Mutating a nanobody against a PapB/FocB family regulator

The target was a PapB/FocB family fimbrial expression transcriptional regulator from Escherichia coli.

Target sequence: MDIQNRNKTYLNLLTSKHSMIYLSRGGVGHDHFWLLTELTSIRSEKMIRALYDYFVSGYLRSEICDMHGVSQSNLSLSIKKIQHTYKIVKALEHLN

Starting nanobody, numbered sequentially along the chain: QVQLQESGGGLVQPGGSLRLSCAASGRISNIAISSWFRQAPGKEREFVAVALRTRRLPFYADSVQGRFTVSRDDAKNTVYLQMNSLKPEDTAVYYCAIIDRDPDGLLGLYWGQGTQVTVSS

Here is the predicted structure of the unmutated complex.
């Protein structure tokens, strides 16, 4: 029946119908950010708030490191985890 | 692998209430997102509500905001939808869906078979 359509409807929820391969700094909506973080293994509230300021609020990494007391290397790794999760989410449309 | 079973649907008068349940069973690793969708005849399936594992506030479709409440009981692998102030426009088959995240980071999207809710005088 409409197996692909139901999965597509779910994907639209998770991605806000974005066609882009990458998430831009400041270009992620509030609700979509929280959905993405739930799909990662990231559990530190300090790091999650730092990632919010990167993806949703649009602050620079150096500003975020100063504001939240996170290292630039850990922030960069966590940014990559969110980007990787976004790639996996976009693949959900093809689940049988 | 993972099976979802909705229950609690039925016929109710406008202004009435229903509570839907969705029990997940099978090979469950870690339910990251629990959600409700609905589909009225001749319409596309639409988002209703989502509950997150980390005690973040749930999200709702505008049409149900303030009337519906989603919750989850992780010990029972069950998600609930409390539907108050029901309207004829809420008539639909209600589907639960979950995203499970396994220890390797792989995601699984699973859907229930649906439960009918009919709001009619």
């Amino acid at each position: 029946m409409d197996i692909q359509n139901r999965n597509k409807t779910y994907l639209n929820l998770l991605t806000s119908k974005h066609s882009m391969i990458y998430l831009s700094r400041g270009g992620v909506g509030h609700d979509h950010f929280w959905l993405l973080t739930e799909l990662t293994s990231i559990r530190s509230e300090k790091m999650i708030r730092a990632l919010y300021d990167y993806f949703v609020s649009g602050y620079l990494r150096s500003e975020i490191c100063d504001m939240h007391g996170v290292s630039q290397s850990n922030l960069s790794l966590s940014i990559k985890k969110i980007q990787h999760t976004y790639k996996i989410v976009k693949a959900l449309e093809h689940l049988n | 692998q993972v099976q979802l079973q909705e229950s609690g649907g039925g016929l109710v008068q406008p202004g009435g209430s229903l509570r839907l349940s969705c029990a997940a069973s099978g090979r469950i690793s870690n339910i990251a997102i629990s959600s409700w969708f609905r589909q009225a005849p001749g319409k596309e399936r639409e988002f209703v509500a989502v509950a997150l594992r980390t005690r973040r506030l749930p999200f709702y479709a505008d049409s149900v905001q303030g009337r519906f409440t989603v919750s989850r009981d992780d010990a029972k692998n069950t998600v609930y939808l409390q539907m108050n102030s029901l309207k004829p426009e809420d008539t639909a088959v209600y589907y639960c869906a979950i995203i499970d995240r396994d220890p390797d980071g792989l995601l699984g999207l699973y859907w229930g078979q649906g439960t009918q809710v009919t709001v009619s005088s």

All structures and binding outcomes described here were predicted by computation, not measured.

1. The first candidate carried R101L in the nanobody's CDR3, where Arg101 had hydrogen-bonded to the backbone of target Leu39 and rested against Leu39 and Ser41. It ranked far lower than the starting design, which remained the parent sequence. No reliable complex emerged, plausibly because a leucine side chain cannot supply that hydrogen bond.

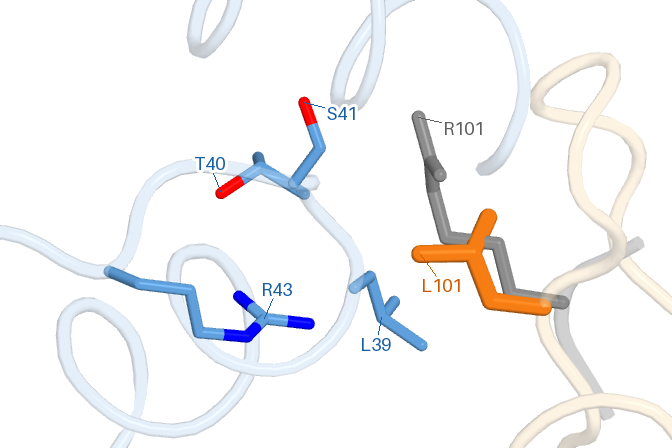
R101L is shown near target Leu39, Thr40, Ser41 and Arg43, with the old side chain gray, the new one orange and target residues blue. Throughout, dashed lines are the polar contacts of just the one model drawn; the text counts only contacts that most of the models share.

2. S35T altered a CDR1 serine that touched and hydrogen-bonded to target Tyr10. The candidate underperformed in silico and was dropped. Its placement was uncertain; since threonine retains a hydroxyl, the added methyl may have crowded the site.

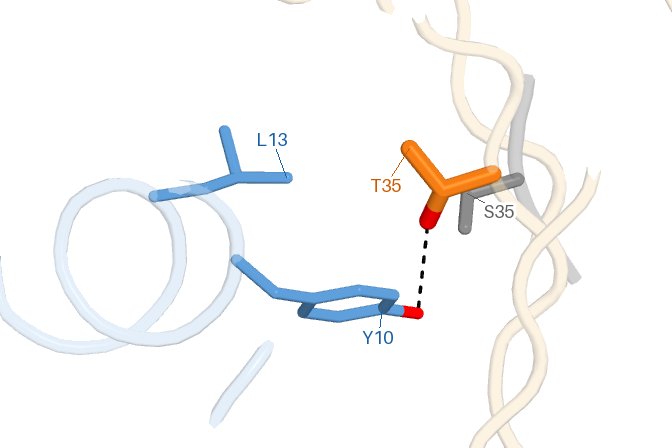
S35T is shown beside target Tyr10 and Leu13.

3. L107E/L109Y replaced CDR3 Leu107, which lay against target Leu39 and Ile88, and Leu109, which met target Asn7 and Tyr10. The pair was predicted to diminish binding sharply and was discarded. No dependable pose was found. A charge beside hydrophobic residues or the bulk of tyrosine could have been responsible.

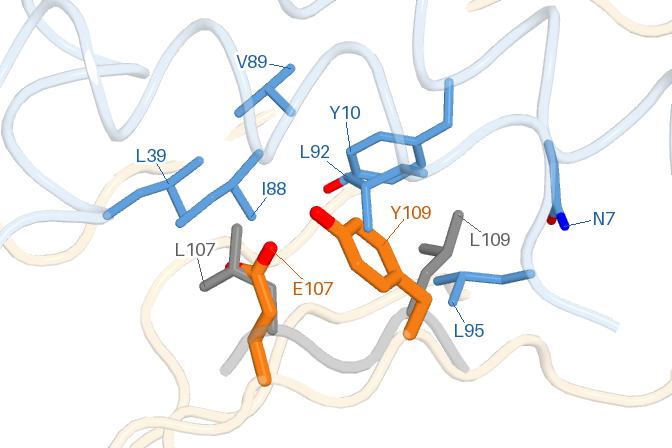
L107E/L109Y is laid onto the parent's pose, near target Asn7, Tyr10, Leu39 and Ile88.

4. In CDR2, F59V removed a ring that covered target Asp31, Trp34 and Leu35. The modelled interface deteriorated badly, so Phe59 stayed. The candidate could not be placed with confidence, perhaps because valine is too short to span this helical surface.

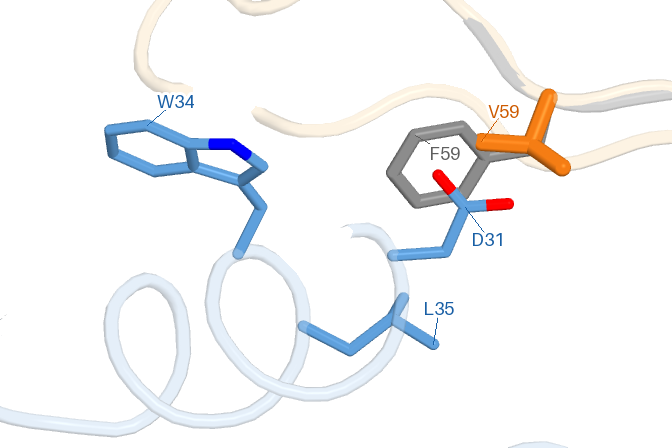
F59V is laid onto the parent's pose beside target Asp31, Trp34 and Leu35.

5. L52Q put an amide in place of the CDR2 leucine contacting target Trp34 and Glu38. This candidate ranked lower and was not kept. Its binding mode was unresolved, but polar glutamine probably made a poorer neighbour for the tryptophan ring.

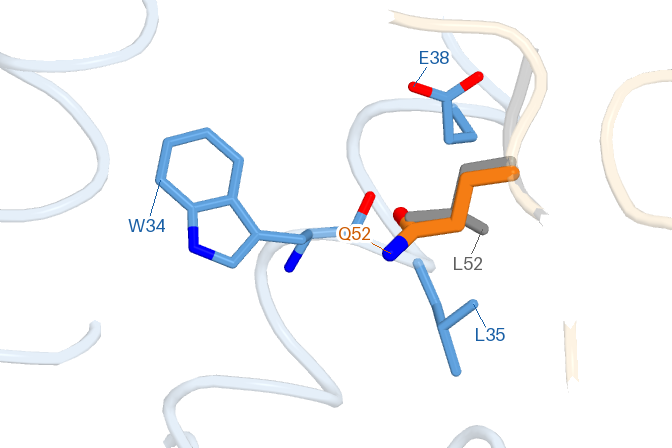
L52Q appears with target Trp34, Leu35 and Glu38.

6. A32R lengthened a CDR1 alanine that only grazed target Glu38 and Leu39. The candidate outperformed the starting design in silico and became the parent sequence. Arg32 packed against both residues, formed a salt bridge with Glu38 and hydrogen-bonded to its backbone. These additions apparently outweighed the nearby positive charge of target Arg43.

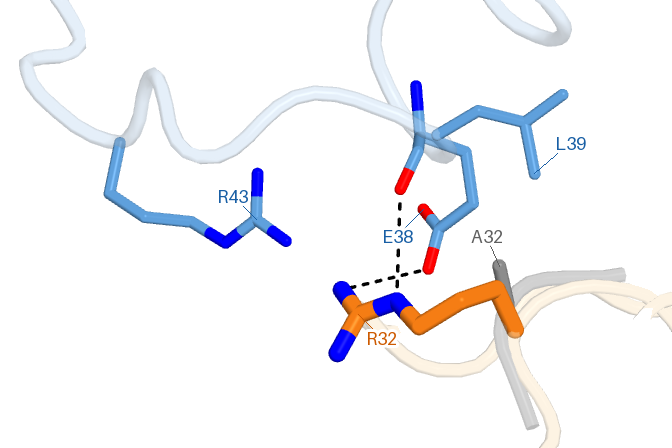
A32R is shown with target Glu38, Leu39 and Arg43.

7. T54S/G105S changed CDR2 Thr54, which held target Glu38 through packing and through backbone and side-chain hydrogen bonds, and CDR3 Gly105, which brushed target Ile88. Ranking far below the parent sequence, the pair was set aside. No trustworthy pose resulted. Losing threonine's methyl or glycine's backbone freedom might each explain this.

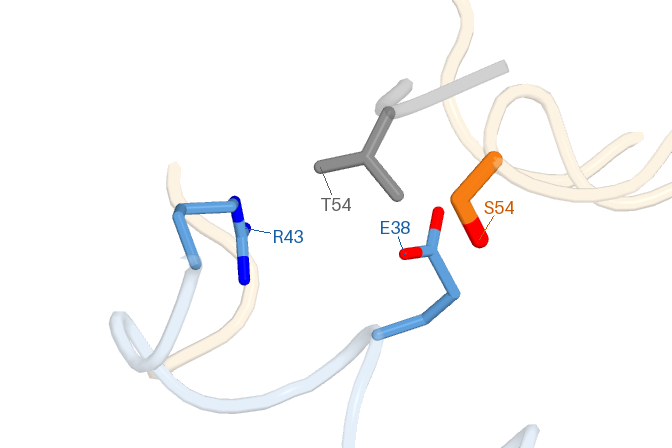
T54S is shown near target Glu38 and Arg43.

8. L52R/F59M altered the binder's Leu52, against target Trp34 and Glu38, and Phe59, against Asp31, Trp34 and Leu35. The candidate underperformed severely in silico and was dropped. It lacked a convincing pose. Either mutation may have disturbed the hydrophobic cover around Trp34.

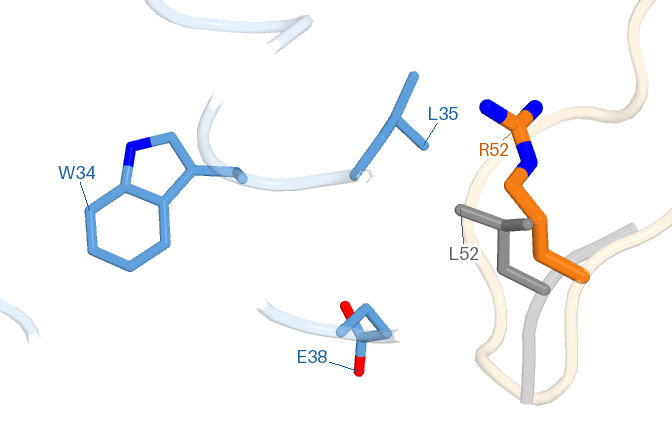
L52R appears beside target Trp34, Leu35 and Glu38.

9. D100Y replaced a CDR3 aspartate with no persistent target contact. It was predicted to diminish binding greatly, and Asp100 was retained. Tyr100 made no steady contact either, but other binder residues shifted. Arg32 exchanged its packing and salt bridge with target Glu38 for a hydrogen bond to the Thr40 backbone, Arg53 took up those Glu38 interactions, and Leu52 left target Trp34. This suggested an indirect effect on loop shape.

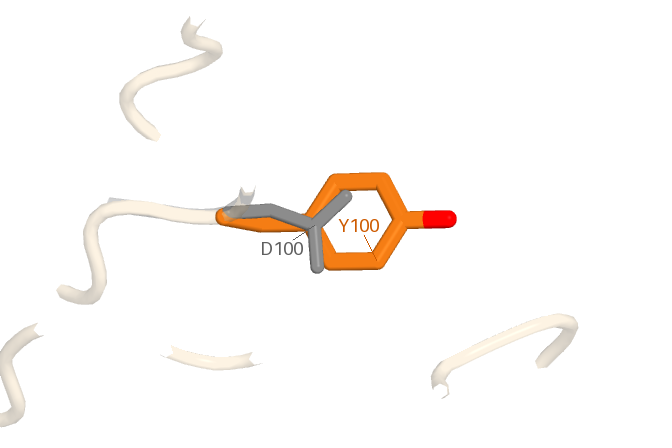
D100Y is shown with no target residue close enough to draw.

10. L107Q made the CDR3 side chain facing target Leu39 and Ile88 polar. The modelled interface deteriorated markedly, leaving the parent sequence in place. No pose was well supported, consistent with a hydrophobic patch that disfavors even an uncharged amide.

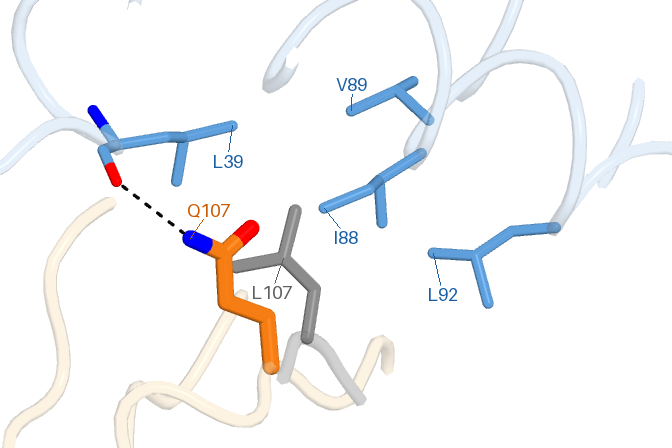
L107Q is shown with target Leu39, Ile88, Val89 and Leu92.

11. F59L/I99V shrank the binder's Phe59, on target Asp31, Trp34 and Leu35, and CDR3 Ile99, on target Tyr10, Leu14 and Leu39. The candidate ranked far lower and was discarded. Its position was unsettled. Both replacements were hydrophobic, so size or shape probably mattered at one or both sites.

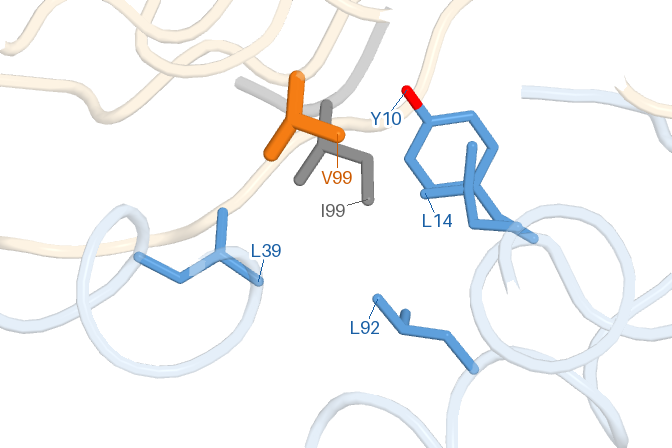
I99V appears among target Tyr10, Leu14, Leu39 and Leu92.

12. S35I/I99L removed the binder hydroxyl bonded to target Tyr10 and rebranched the isoleucine touching Tyr10, Leu14 and Leu39. In silico, the pair underperformed heavily and went no further. No credible complex was obtained. The missing hydrogen bond or crowding around Tyr10 seemed likely causes, though neither mutation was isolated.

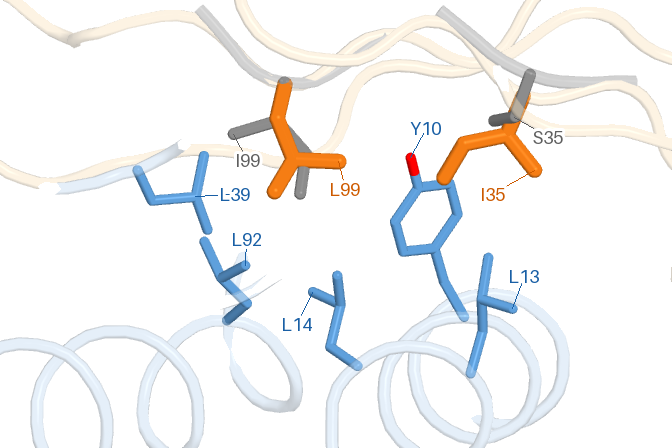
S35I/I99L is laid onto the parent's pose near target Tyr10, Leu13, Leu14 and Leu39.

13. R53K/P58T changed CDR2 Arg53, whose backbone hydrogen-bonded to target Glu38, and Pro58, which had no lasting contact. The modelled interface improved, and both mutations entered the parent sequence. Lys53 kept the bond, while Thr58 stayed off the target. Binder Leu52 gained target Leu35, and Arg55 gained packing on Trp34 and a backbone hydrogen bond to Glu38. Meanwhile, binder Arg32 and Thr54 stopped packing against Glu38, and Arg56 left Trp34. The loop may have resettled, through either mutation.

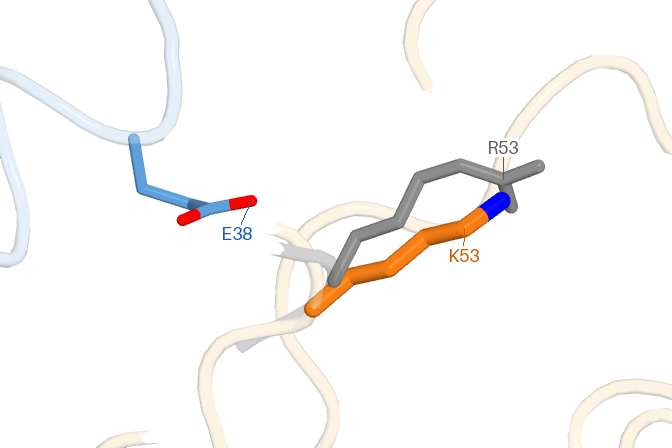
R53K is shown beside target Glu38.

14. S29Y/D100Y introduced tyrosines at CDR1 and CDR3 positions lacking steady target contacts. The candidate ranked lower and was not adopted. Neither ring engaged the target, and binder Arg32 regained packing on target Glu38, so the contacts did not explain the decline.

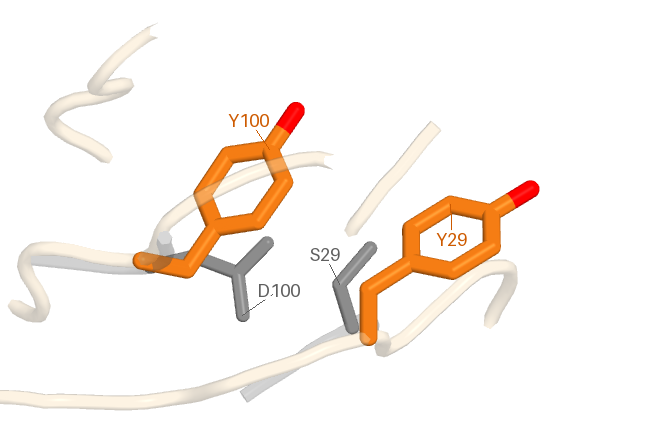
S29Y/D100Y is shown without target residues, none being near enough to draw.

15. K53D/L107D placed acids at binder Lys53, whose backbone bonded to target Glu38, and Leu107, which sat on target Leu39 and Ile88. Predicted binding diminished steeply, and the pair was rejected. The nanobody adopted a different pose, with Asp53 disengaged and Asp107 touching and hydrogen-bonding to target Tyr10. Repulsion from Glu38 or charge at the hydrophobic patch may have displaced it.

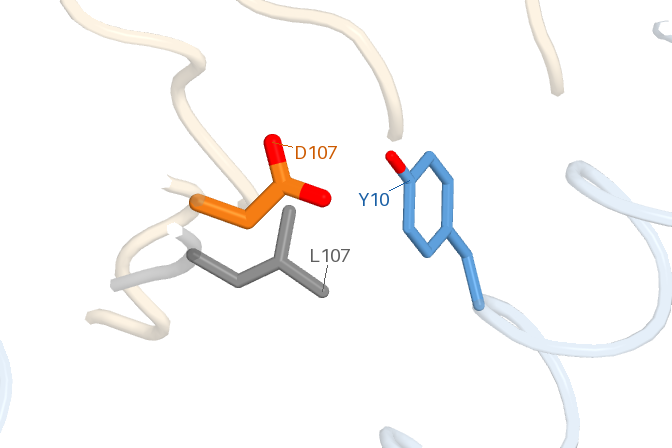
L107D is shown by target Tyr10, with the old binder laid onto the new pose.

16. I33V/F59N trimmed CDR1 Ile33, against target Leu35, Glu38 and Leu39, and replaced binder Phe59, then against Asp31 and Trp34. The candidate fell far below the parent sequence in rank and was dropped. Val33 no longer reached Glu38, and Asn59 only hydrogen-bonded to Asp31. Other contacts shifted, including binder Val50 moving from target Leu35 to Leu14. Loss of the ring was a plausible cause, given F59V, but Val33 may have contributed.

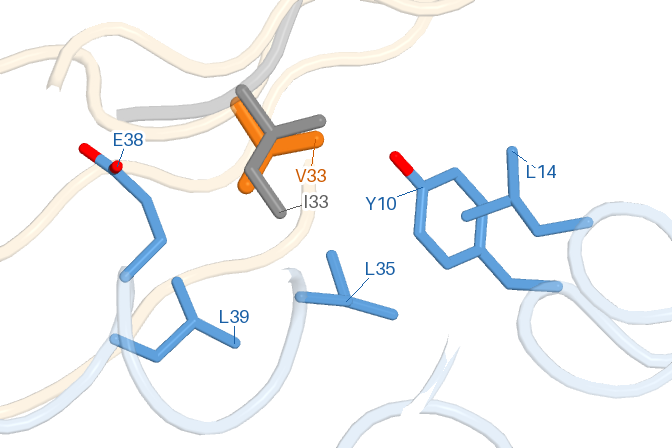
I33V appears with target Tyr10, Leu14, Leu35, Glu38 and Leu39.

17. L57M/D102S exchanged CDR2 Leu57, which leaned on target Trp34, and CDR3 Asp102, which had no stable contact. The pair was predicted to boost binding and was carried forward. Met57 still met Trp34, Ser102 remained unengaged, and binder Arg32 recovered packing on target Glu38. Methionine's flexibility or removal of a negative charge might have helped; the contacts did not distinguish them.

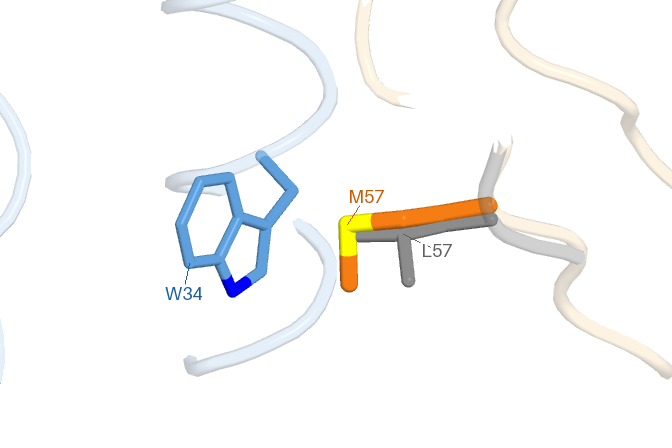
L57M is shown next to target Trp34.

18. L52F enlarged the CDR2 leucine nestled against target Trp34, Leu35 and Glu38. The modelled interface deteriorated substantially, so leucine stayed. Phe52 kept the same neighbours, but binder Arg32 lost its hydrogen bonds to the target's Glu38 and Thr40 backbones, despite gaining a Glu38 salt bridge and Leu39 packing. Binder Ser35 also lost packing on target Tyr10. The larger ring may have nudged the surfaces out of register.

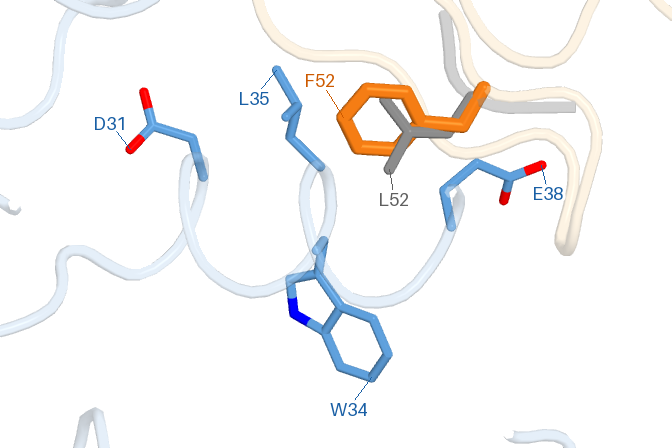
L52F is shown among target Asp31, Trp34, Leu35 and Glu38.

19. I33L moved the branch point of the CDR1 side chain touching target Leu35, Glu38 and Leu39. The candidate outperformed the parent sequence in silico and replaced it. Leu33 preserved those contacts, while binder Arg32 gained target Leu39, Phe59 regained Leu35 and Ile99 lost Leu14. Leucine's shape presumably seated the neighbouring loops more comfortably.

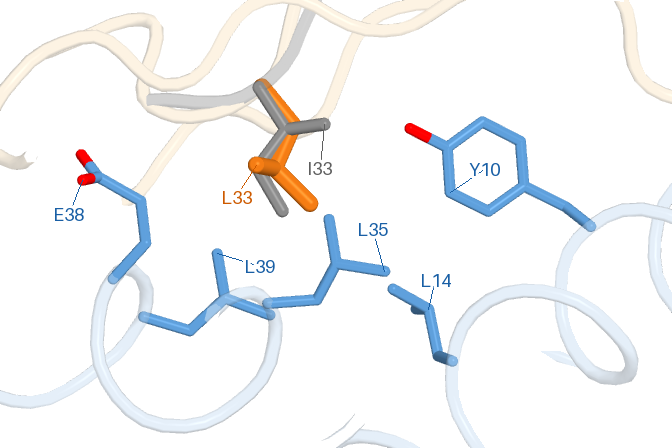
I33L appears with target Tyr10, Leu14, Leu35, Glu38 and Leu39.

The best design overall, A32R/I33L/R53K/L57M/P58T/D102S, ranked far higher than the start and had a confidently predicted interface.

Final nanobody: QVQLQESGGGLVQPGGSLRLSCAASGRISNIRLSSWFRQAPGKEREFVAVALKTRRMTFYADSVQGRFTVSRDDAKNTVYLQMNSLKPEDTAVYYCAIIDRSPDGLLGLYWGQGTQVTVSS

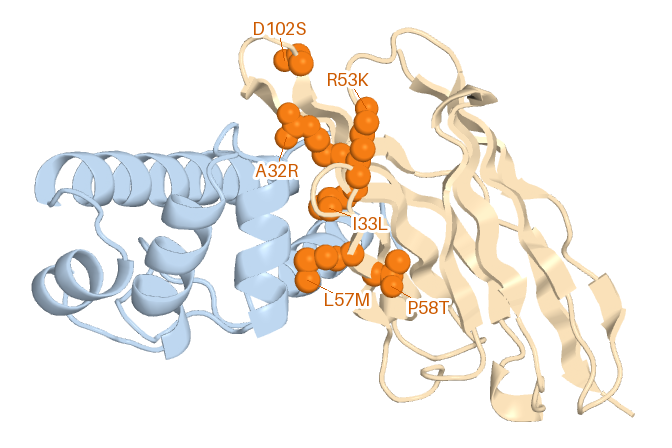
The final complex is shown with the target pale blue, the binder pale orange and side chains differing from the start as orange spheres.

Against this target, the predictions favored closely fitted hydrophobic side chains on the binder: leucine at 33 against target Leu35 and Leu39, leucine at 52 and phenylalanine at 59 around Trp34 and Leu35, and leucine at 107 against Leu39 and Ile88. Target Tyr10 was best served by a small, hydrogen-bonding serine at 35, alongside binder Phe37, Ile99, Leu109 and Trp111.

Near the end of the target helix bearing Glu38 and Leu39, the predictions favored hydrogen-bond donors: arginines at binder positions 32 and 101 reaching the target backbone, with Thr54 and the CDR2 backbone holding Glu38. Lys53 with Thr58, and Met57 with Ser102, were supported only as pairs.

The predictions argued against polar replacements at binder positions 52 and 107, extra bulk at 35 or 52, removal of the ring at 59, and leucine at 101. Tyrosine at 100 was also disfavored, even though it made no steady contact with the target.